The target is an N-acetyltransferase from Alphaproteobacteria, with this sequence: MRYQVQAATSADVAYVANLLEDQHAAADWPEKQPCDRLIEACAFSTQIWAARRVSDGATTALWGVTPRLDNPEIGYVWMLPVAKFDGESRDFSMLCRLVFAEMLDQFPRLEQHIDTREDRMLDLLRELGFQIGAPQRQLGSPGILHHVWLESEHLRHPSNHPSGRMVH

We start from this 70-residue minibinder: MTIEEIKEKIEELKAEYDEIKEEMGRLLEEAGGDMELRLDIIAEANHKSYKVLKKIRKYHKELREKEAAQ

Folding the sequences together gives this model.
């Protein structure tokens, strides 16, 4: 495999935070720094994973999960591919399957809320087997959100699918 | 343990989890803008909170089993 997934270190998170700072500096929207959102996500998470490219050791993605303490079988999931990783590559979705499988061993149900404008992310989540709920406006939020969830029997594995021409 | 004792243990563990996160918050405020220190503070708190979460899951599972047996 061209990538390795393991528990994230502080160096992994710092590396990604620096990449987000570079992207933010180029953006037209100087509202909230993306690295602050990453730090907050990490602070609320109980486990964080990192993918590293084998060829040079670069951190290419992070994932994390926040437990729901009133129902600890539910985890709130987040994921963050870096721009250089290409985000939508076959490799990223394969790594997501690995990470979400590990999360599902700990949290039989994974959940999140995704802005309806995040079409590429919603397409990826749907491909992975997430269920996508009807859009809802949340008070205090500028956007309309989909509640999304994944349970272990719905995690999809394309290599054994009837159209599994990718198995080769 | 009785159902009530299990529920009390779960609430104690949830309070312990919250205390770990509250202490993390204080340490983050003291660290200011030092990114590496902030990330180390978060990693330590996540390690501690994960241990507590495992206990919460254990008792939550036990609670479900006892309630189903009634």
């Amino acid at each position: 495999m061209r990538y390795q997934v393991q528990a994230a270190t502080s160096a992994d998170v710092a590396y990604v935070a620096n990449l987000l700072e570079d992207q933010h500096a180029a953006a037209d929207w100087p509202e909230k720094q993306p690295c602050d959102r990453l730090i907050e996500a990490c602070a609320f998470s109980t486990q964080i994973w990192a993918a590293r490219r084998v060829s040079d050791g670069a951190t290419t993605a992070l994932w994390g999960v926040t437990p729901r303490l009133d129902n600890p079988e539910i985890g709130y999931v987040w994921m963050l591919p870096v721009a250089k990783f290409d985000g939508e590559s076959r490799d990223f979705s394969m790594l997501c399957r690995l990470v979400f499988a590990e999360m599902l061993d700990q949290f039989p149900r994974l959940e999140q809320h995704i802005d309806t404008r995040e079409d590429r992310m919603l397409d990826l989540l749907r491909e992975l087997g997430f269920q996508i709920g009807a859009p809802q406006r949340q008070l205090g939020s500028p956007g309309i959100l989909h509640h999304v969830w994944l349970e272990s029997e719905h995690l999809r594995h394309p290599s054994n699918h009837p159209s599994g021409r990718m198995v080769h | 343990m009785t159902i009530e004792e299990i529920k009390e243990k779960i609430e104690e563990l949830k309070a312990e989890y919250d205390e770990i996160k509250e202490e993390m918050g204080r340490l983050l405020e003291e660290a200011g803008g030092d990114m590496e220190l902030r990330l180390d503070i978060i990693a330590e708190a996540n390690h501690k909170s994960y241990k507590v979460l495992k206990k919460i899951r254990k008792y939550h599972k036990e609670l479900r089993e006892k309630e189903a047996a009634q």

Nothing here is measured at the bench; every structure and every effect on binding is a computed prediction.

Our first substitution, L53F in the binder's second helix, is predicted to render it more potent at binding. Leu53 rests against the target's Pro67 and Phe107. Phenylalanine keeps both and also reaches target Leu69 and Pro72, so the larger ring probably covers this nonpolar patch more fully. This variant becomes the incumbent, the design we build on.

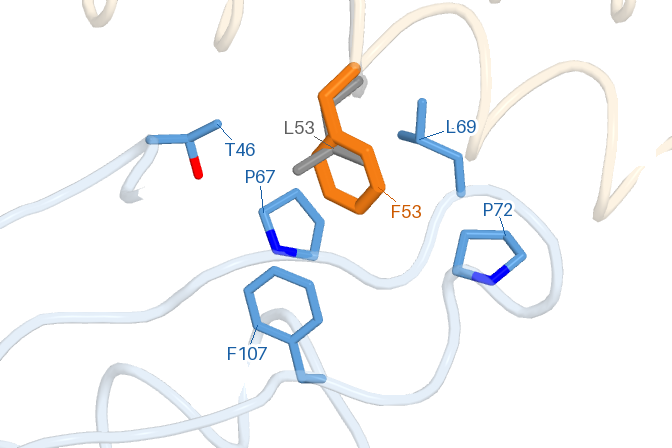
L53F near target Pro67, Leu69, Pro72 and Phe107, with the old side chain gray, the new one orange and target residues blue. Each close-up shows one of several predicted models, with close polar atoms joined by dashes; the discussion ignores those that don't recur across predictions.

Next come M35L and R64K, and we annotate the pair as affinity-enhancing in the prediction. At one end of the second helix, Leu35 keeps methionine's contacts with target Ala17 and Ile39 and adds Ala14. At the other, Lys64 preserves arginine's salt bridge to target Glu73. We can't divide the credit, and both carry forward.

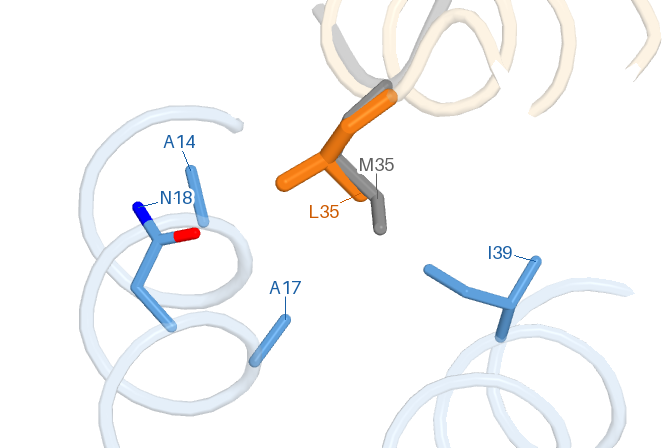
M35L beside target Ala14, Ala17, Asn18 and Ile39.

Note that Y17M with N46Y is expected to weaken the complex. In the first helix, Met17 gives up tyrosine's contacts with target Thr46 and Pro67, keeps Leu69 and picks up Phe44. In the second, Tyr46 leans on target Ala43 but loses asparagine's hydrogen bonds to the backbone of Cys42 and Ser45. Either change could be responsible, and we keep neither.

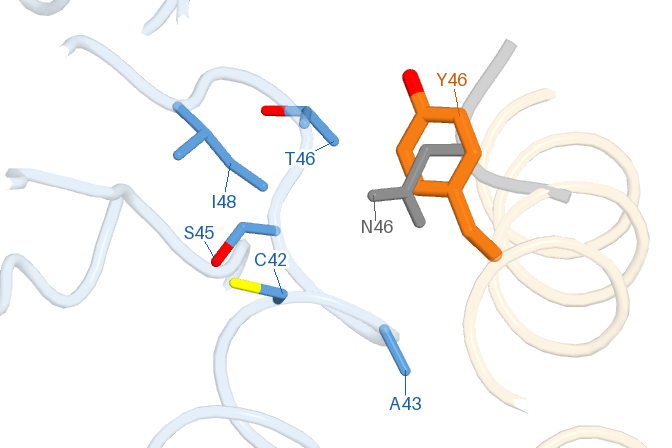
N46Y beside target Cys42, Ala43, Ser45 and Thr46.

For N46F alone, the computed binding call is about unchanged relative to the incumbent. Those backbone hydrogen bonds again give way to contact with target Ala43. Meanwhile, the binder's Tyr17, Lys21 and Met24 gather around target Phe44, which may offset the loss. The incumbent keeps Asn46.

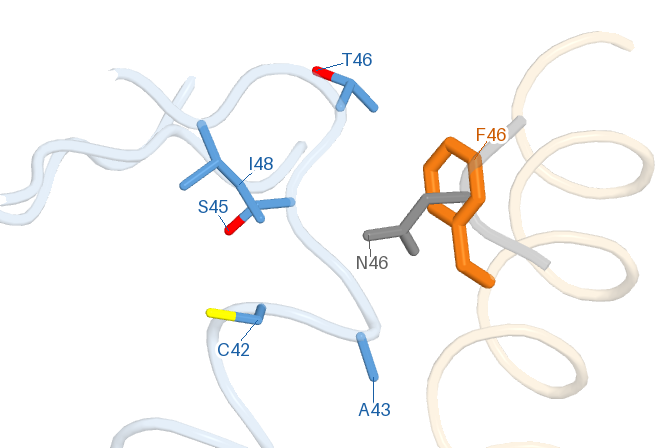
N46F beside target Cys42, Ala43, Ser45 and Thr46.

H60Y renders the modelled binder neither clearly more nor less potent. His60, late in the second helix, lies against target Pro72. Tyrosine does too, while touching Glu73 and hydrogen-bonding to Asn71. But binder Lys64 loses its salt bridge, and binder Arg57 its bond to the backbone of target Gln106. It looks like an even trade, and His60 stays.

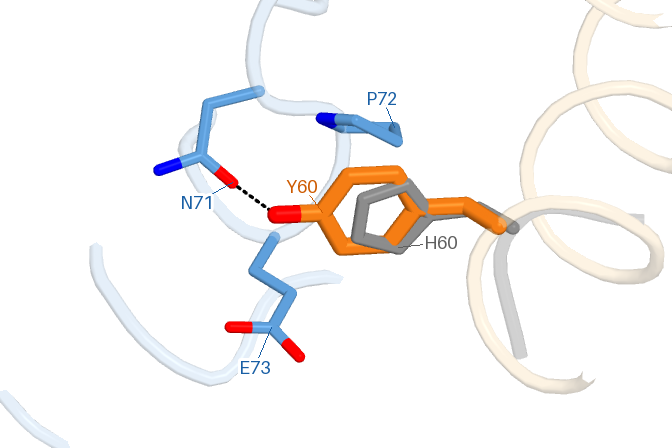
H60Y with target Asn71, Pro72 and Glu73.

The reversion F53L gets a predicted annotation of roughly affinity-neutral. Leucine holds on to target Pro67 and Phe107 and exchanges Pro72 for Thr46, while binder Arg57 gains a hydrogen bond to target Gln106. So the ring's earlier advantage seems to depend on its surroundings. The incumbent retains Phe53.

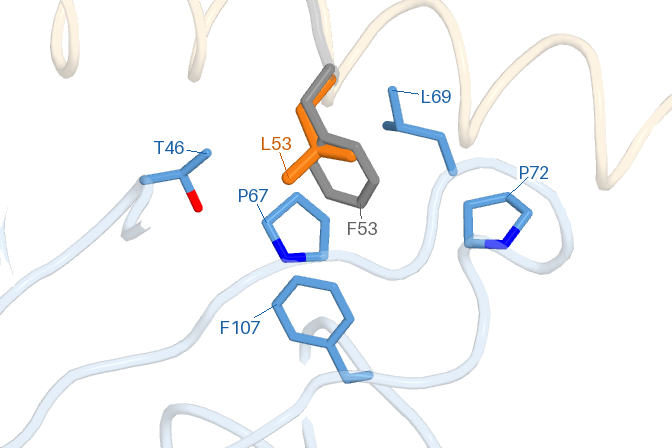
F53L among target Thr46, Pro67, Pro72 and Phe107.

Now D18E, in the first helix, is expected to strengthen the complex. Asp18 only grazes target Leu69, and the longer glutamate makes no lasting contact, so its own contacts don't explain the gain. The neighbours do shift: binder Tyr17, Lys21 and Met24 settle against target Phe44, and Tyr17 leaves target Thr46 and Pro67. The benefit may therefore be indirect. This is our new incumbent.

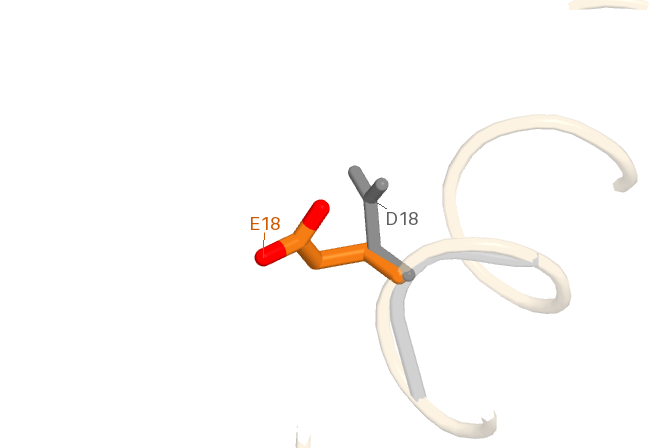
D18E, with the old binder laid onto the new pose and no target residue close enough to draw.

For A45N, the predicted binding call is greatly weakened relative to the incumbent. Ala45, midway along the second helix, just brushes target Ala43, and asparagine finds no stable partner. Binder Tyr17 and Met24 also slip off target Phe44. Asparagine is more polar and less comfortable in a helix, so it may disturb how the binder sits. Ala45 stays.

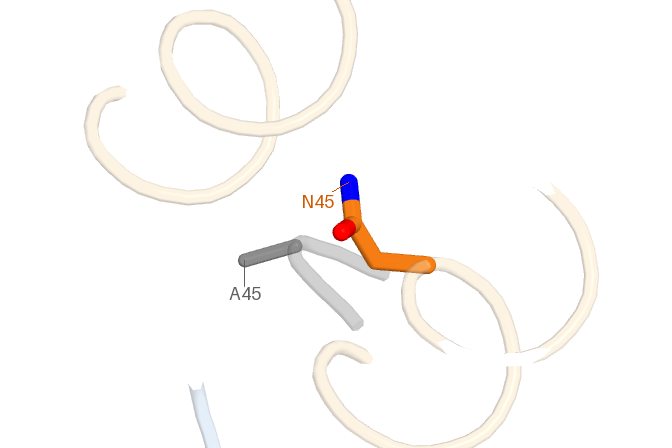
A45N, with no target residue near enough to show.

Together, S49W and F53M are predicted to render the binder far less potent. Binder Ser49 touches target Phe44, and tryptophan spreads further, onto Ser45, Thr46 and Pro67. A helical turn away, Met53 keeps target Pro67 but trades Thr46 and Phe107 for Leu69. Binder Asn46 also loses its bond to target Cys42. Crowding or loss of the phenyl ring could be at fault, and we drop both substitutions.

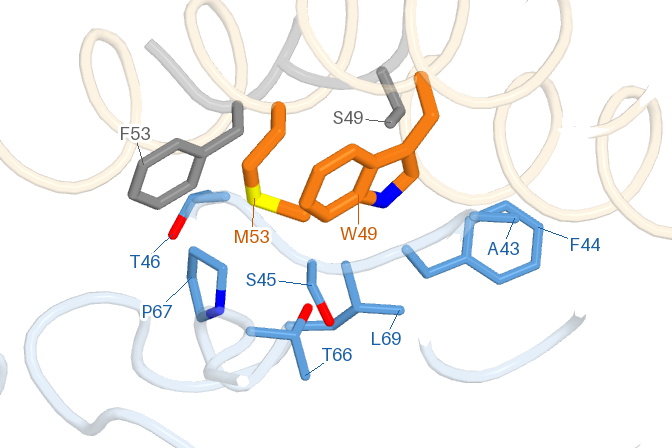
S49W and F53M near target Phe44, Ser45, Thr46, Pro67 and Leu69.

F53L returns, now with Glu18 in the binder, and its computed annotation is affinity-reducing. Leucine meets the same target residues as phenylalanine, Thr46, Pro67 and Phe107, yet binder Tyr17, Lys21 and Met24 let go of target Phe44. Perhaps the larger ring helps hold this particular arrangement. We keep Phe53.

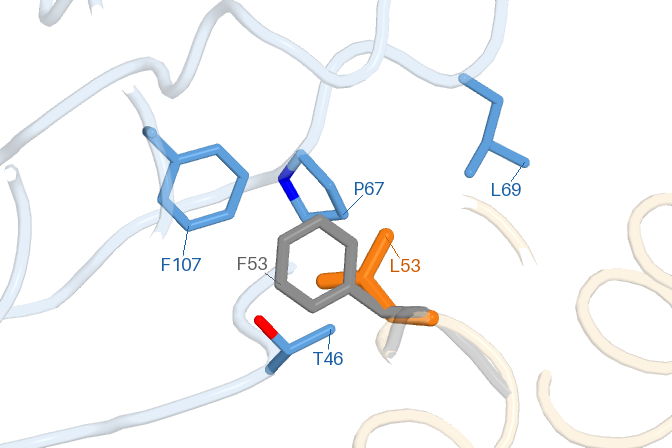
F53L near target Thr46, Pro67 and Phe107, with the old binder laid onto the new pose.

Note that N46F, on this incumbent, is expected to weaken the complex. Binder Asn46 now hydrogen-bonds to the target backbone at Ala43 as well as Cys42 and Ser45. Phenylalanine can't make those bonds and only skims the surface. The contacts with target Phe44 that may have compensated earlier are already present, which could explain why the same substitution now costs something. Asn46 remains.

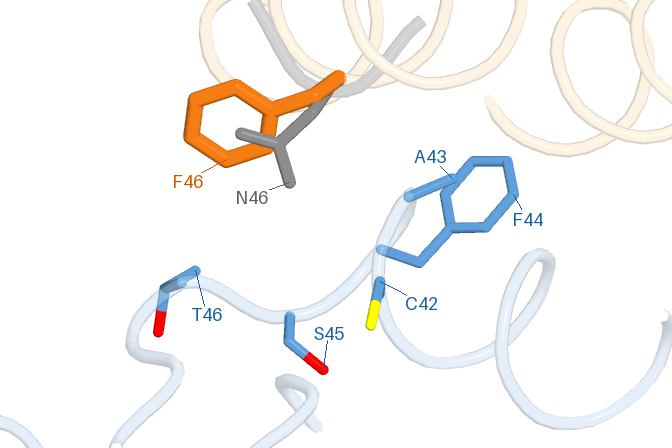
N46F alongside target Cys42, Ala43, Phe44 and Ser45.

For S49P with R57Y, the modelled call is binding much weaker than the incumbent's. Binder Pro49 still touches target Phe44, but proline tends to distort a helix, and nearby Asn46 loses its bonds to target Cys42 and Ala43. Binder Tyr57 lies against target Pro72 and Glu73, without arginine's hydrogen bonds to the backbone of Pro72 and Gln106. Both are plausible culprits, and neither is kept.

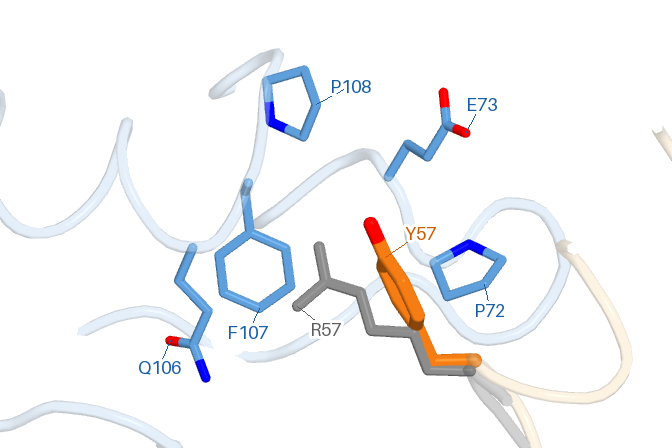
R57Y near target Pro72, Glu73 and Gln106.

R38G with F53L renders the binder far less potent in the prediction. Arg38, early in the second helix, forms salt bridges with target Glu21 and Asp36. Glycine removes them and generally loosens a helix. Binder Leu53 keeps target Pro67 and Phe107 but loses Thr46. Since F53L alone costs less, the glycine probably adds to the damage. The incumbent stands.

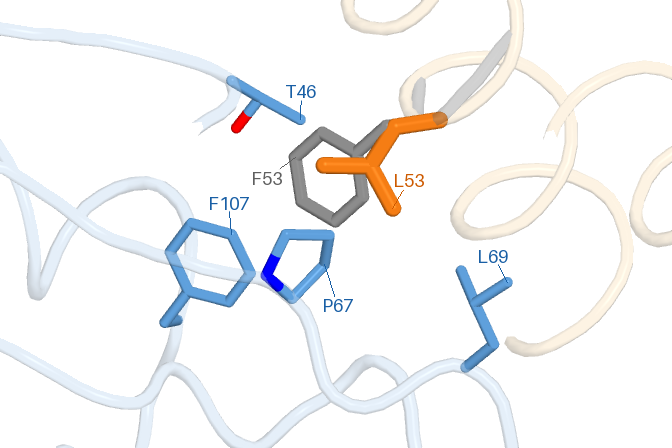
F53L near target Thr46, Pro67, Leu69 and Phe107, with the old binder overlaid on the new pose.

We annotate F53Y as about neutral for predicted affinity. Tyrosine preserves the ring's contacts with target Thr46, Pro67 and Phe107, and reaches Pro72, hydrogen-bonding to its backbone. That bond may only repay the cost of taking the hydroxyl out of water. We stay with phenylalanine.

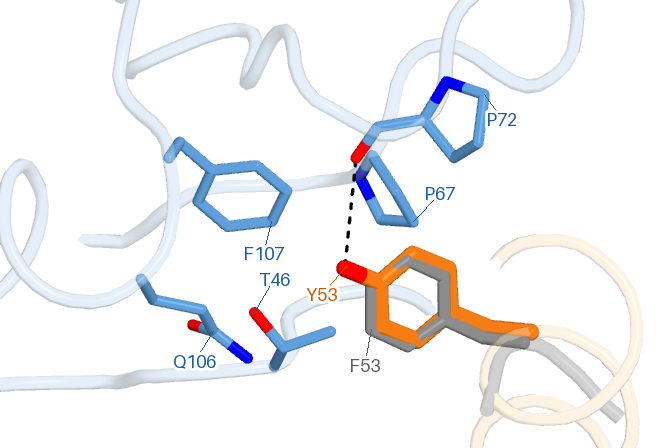
F53Y among target Thr46, Pro67, Pro72 and Phe107.

M24E with L35R is expected to weaken the complex. Binder Arg35 keeps leucine's contact with target Ala17, adding a hydrogen bond to Asn18 and a salt bridge to Glu21. Binder Glu24 still meets target Ala43 but loses Phe44, as do binder Tyr17 and Lys21. A charge in this nonpolar spot may outweigh the new polar contacts, though the pair doesn't let us tell. Neither carries forward.

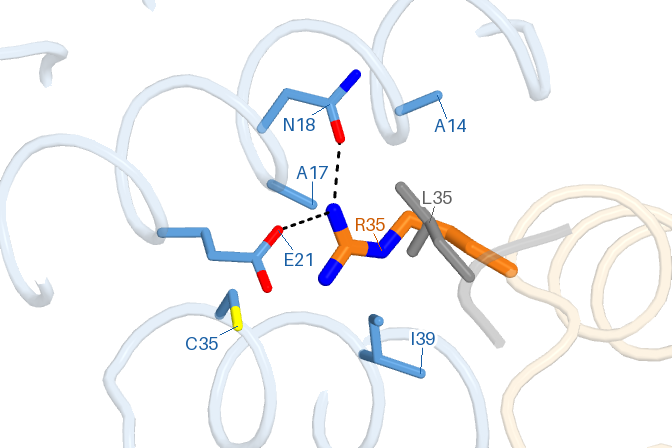
L35R beside target Ala17, Asn18 and Glu21.

For R38K, the computed binding call is sharply weakened relative to the incumbent. The charge is the same, yet the salt bridges to target Glu21 and Asp36 vanish, leaving only glancing contact with Asp36 and Ile39. Much of the first helix's hold on target Phe44 goes too. Arginine's longer reach and forked tip seem necessary to span those acids, and Arg38 stays in the binder.

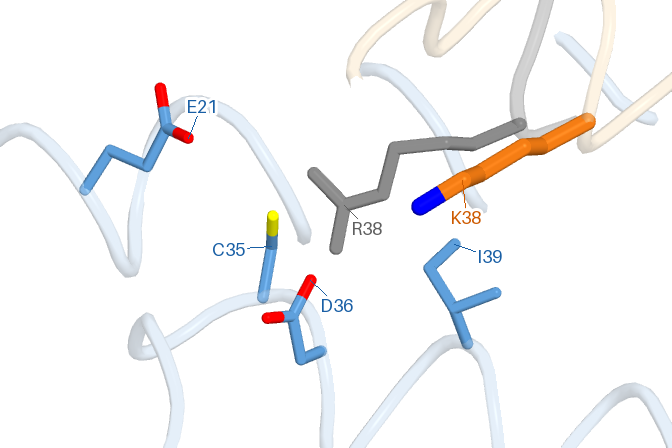
R38K with target Glu21, Asp36 and Ile39.

N46A is predicted to render the binder less potent. Alanine still sits against target Ala43, but the hydrogen bonds to the backbone of Cys42, Ala43 and Ser45 are gone. With a small replacement and a bulky one both losing on this incumbent, the missing amide is a likelier cause than size. We keep asparagine.

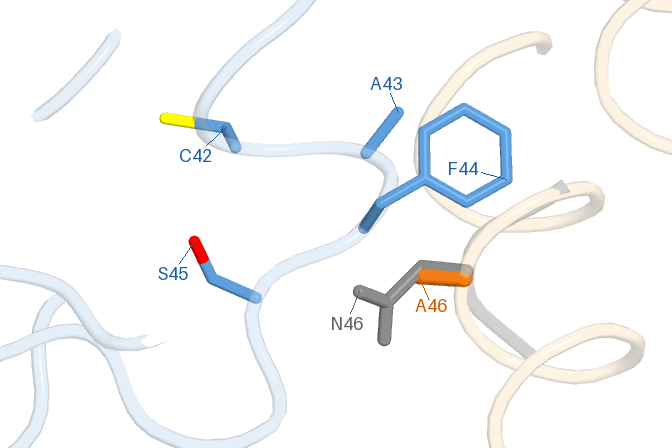
N46A beside target Cys42, Ala43, Phe44 and Ser45.

So the best design overall carries D18E, M35L, L53F and R64K. It is predicted to bind far better than the start, and its interface is modelled with confidence. Here is its sequence: MTIEEIKEKIEELKAEYEEIKEEMGRLLEEAGGDLELRLDIIAEANHKSYKVFKKIRKYHKELKEKEAAQ

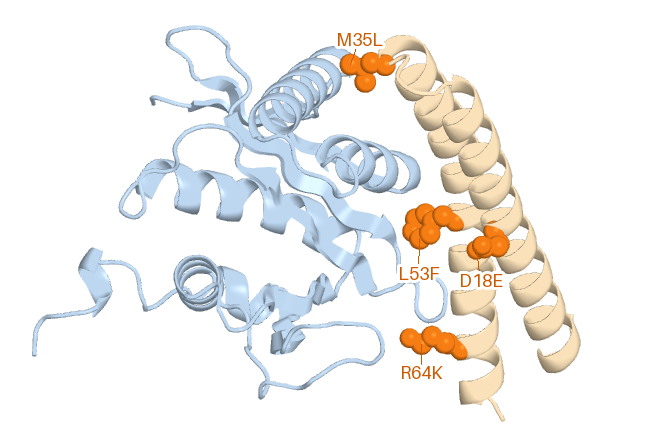
The whole final complex, with the target pale blue, the binder pale orange and side chains that differ from the start as orange spheres.

What does this target want from a binder? Along the second helix, the predictions favor arginine at 38 to bridge target Glu21 and Asp36, asparagine at 46 to bond with the target backbone around Ala43, and phenylalanine or tyrosine at 53 over target Thr46, Pro67 and Phe107. On the first helix, they favor an arrangement with Tyr17, Ile20, Lys21 and Met24 around target Phe44, and glutamate at binder position 18, just off the interface.

The favored design also sets its Leu35 against target Ala17, its Arg57 and His60 against target Pro72, and its Lys64 opposite target Glu73, although their individual contributions are less certain.

As for what to avoid, the predictions argue against lysine or glycine at binder position 38, asparagine in place of Ala45, and removing the amide at 46. They also disfavor tryptophan or proline at 49 and glutamate at 24, though we see those only in paired substitutions. And since N46F and F53L each go from harmless to costly after one change elsewhere, judge a substitution in the design that will actually carry it.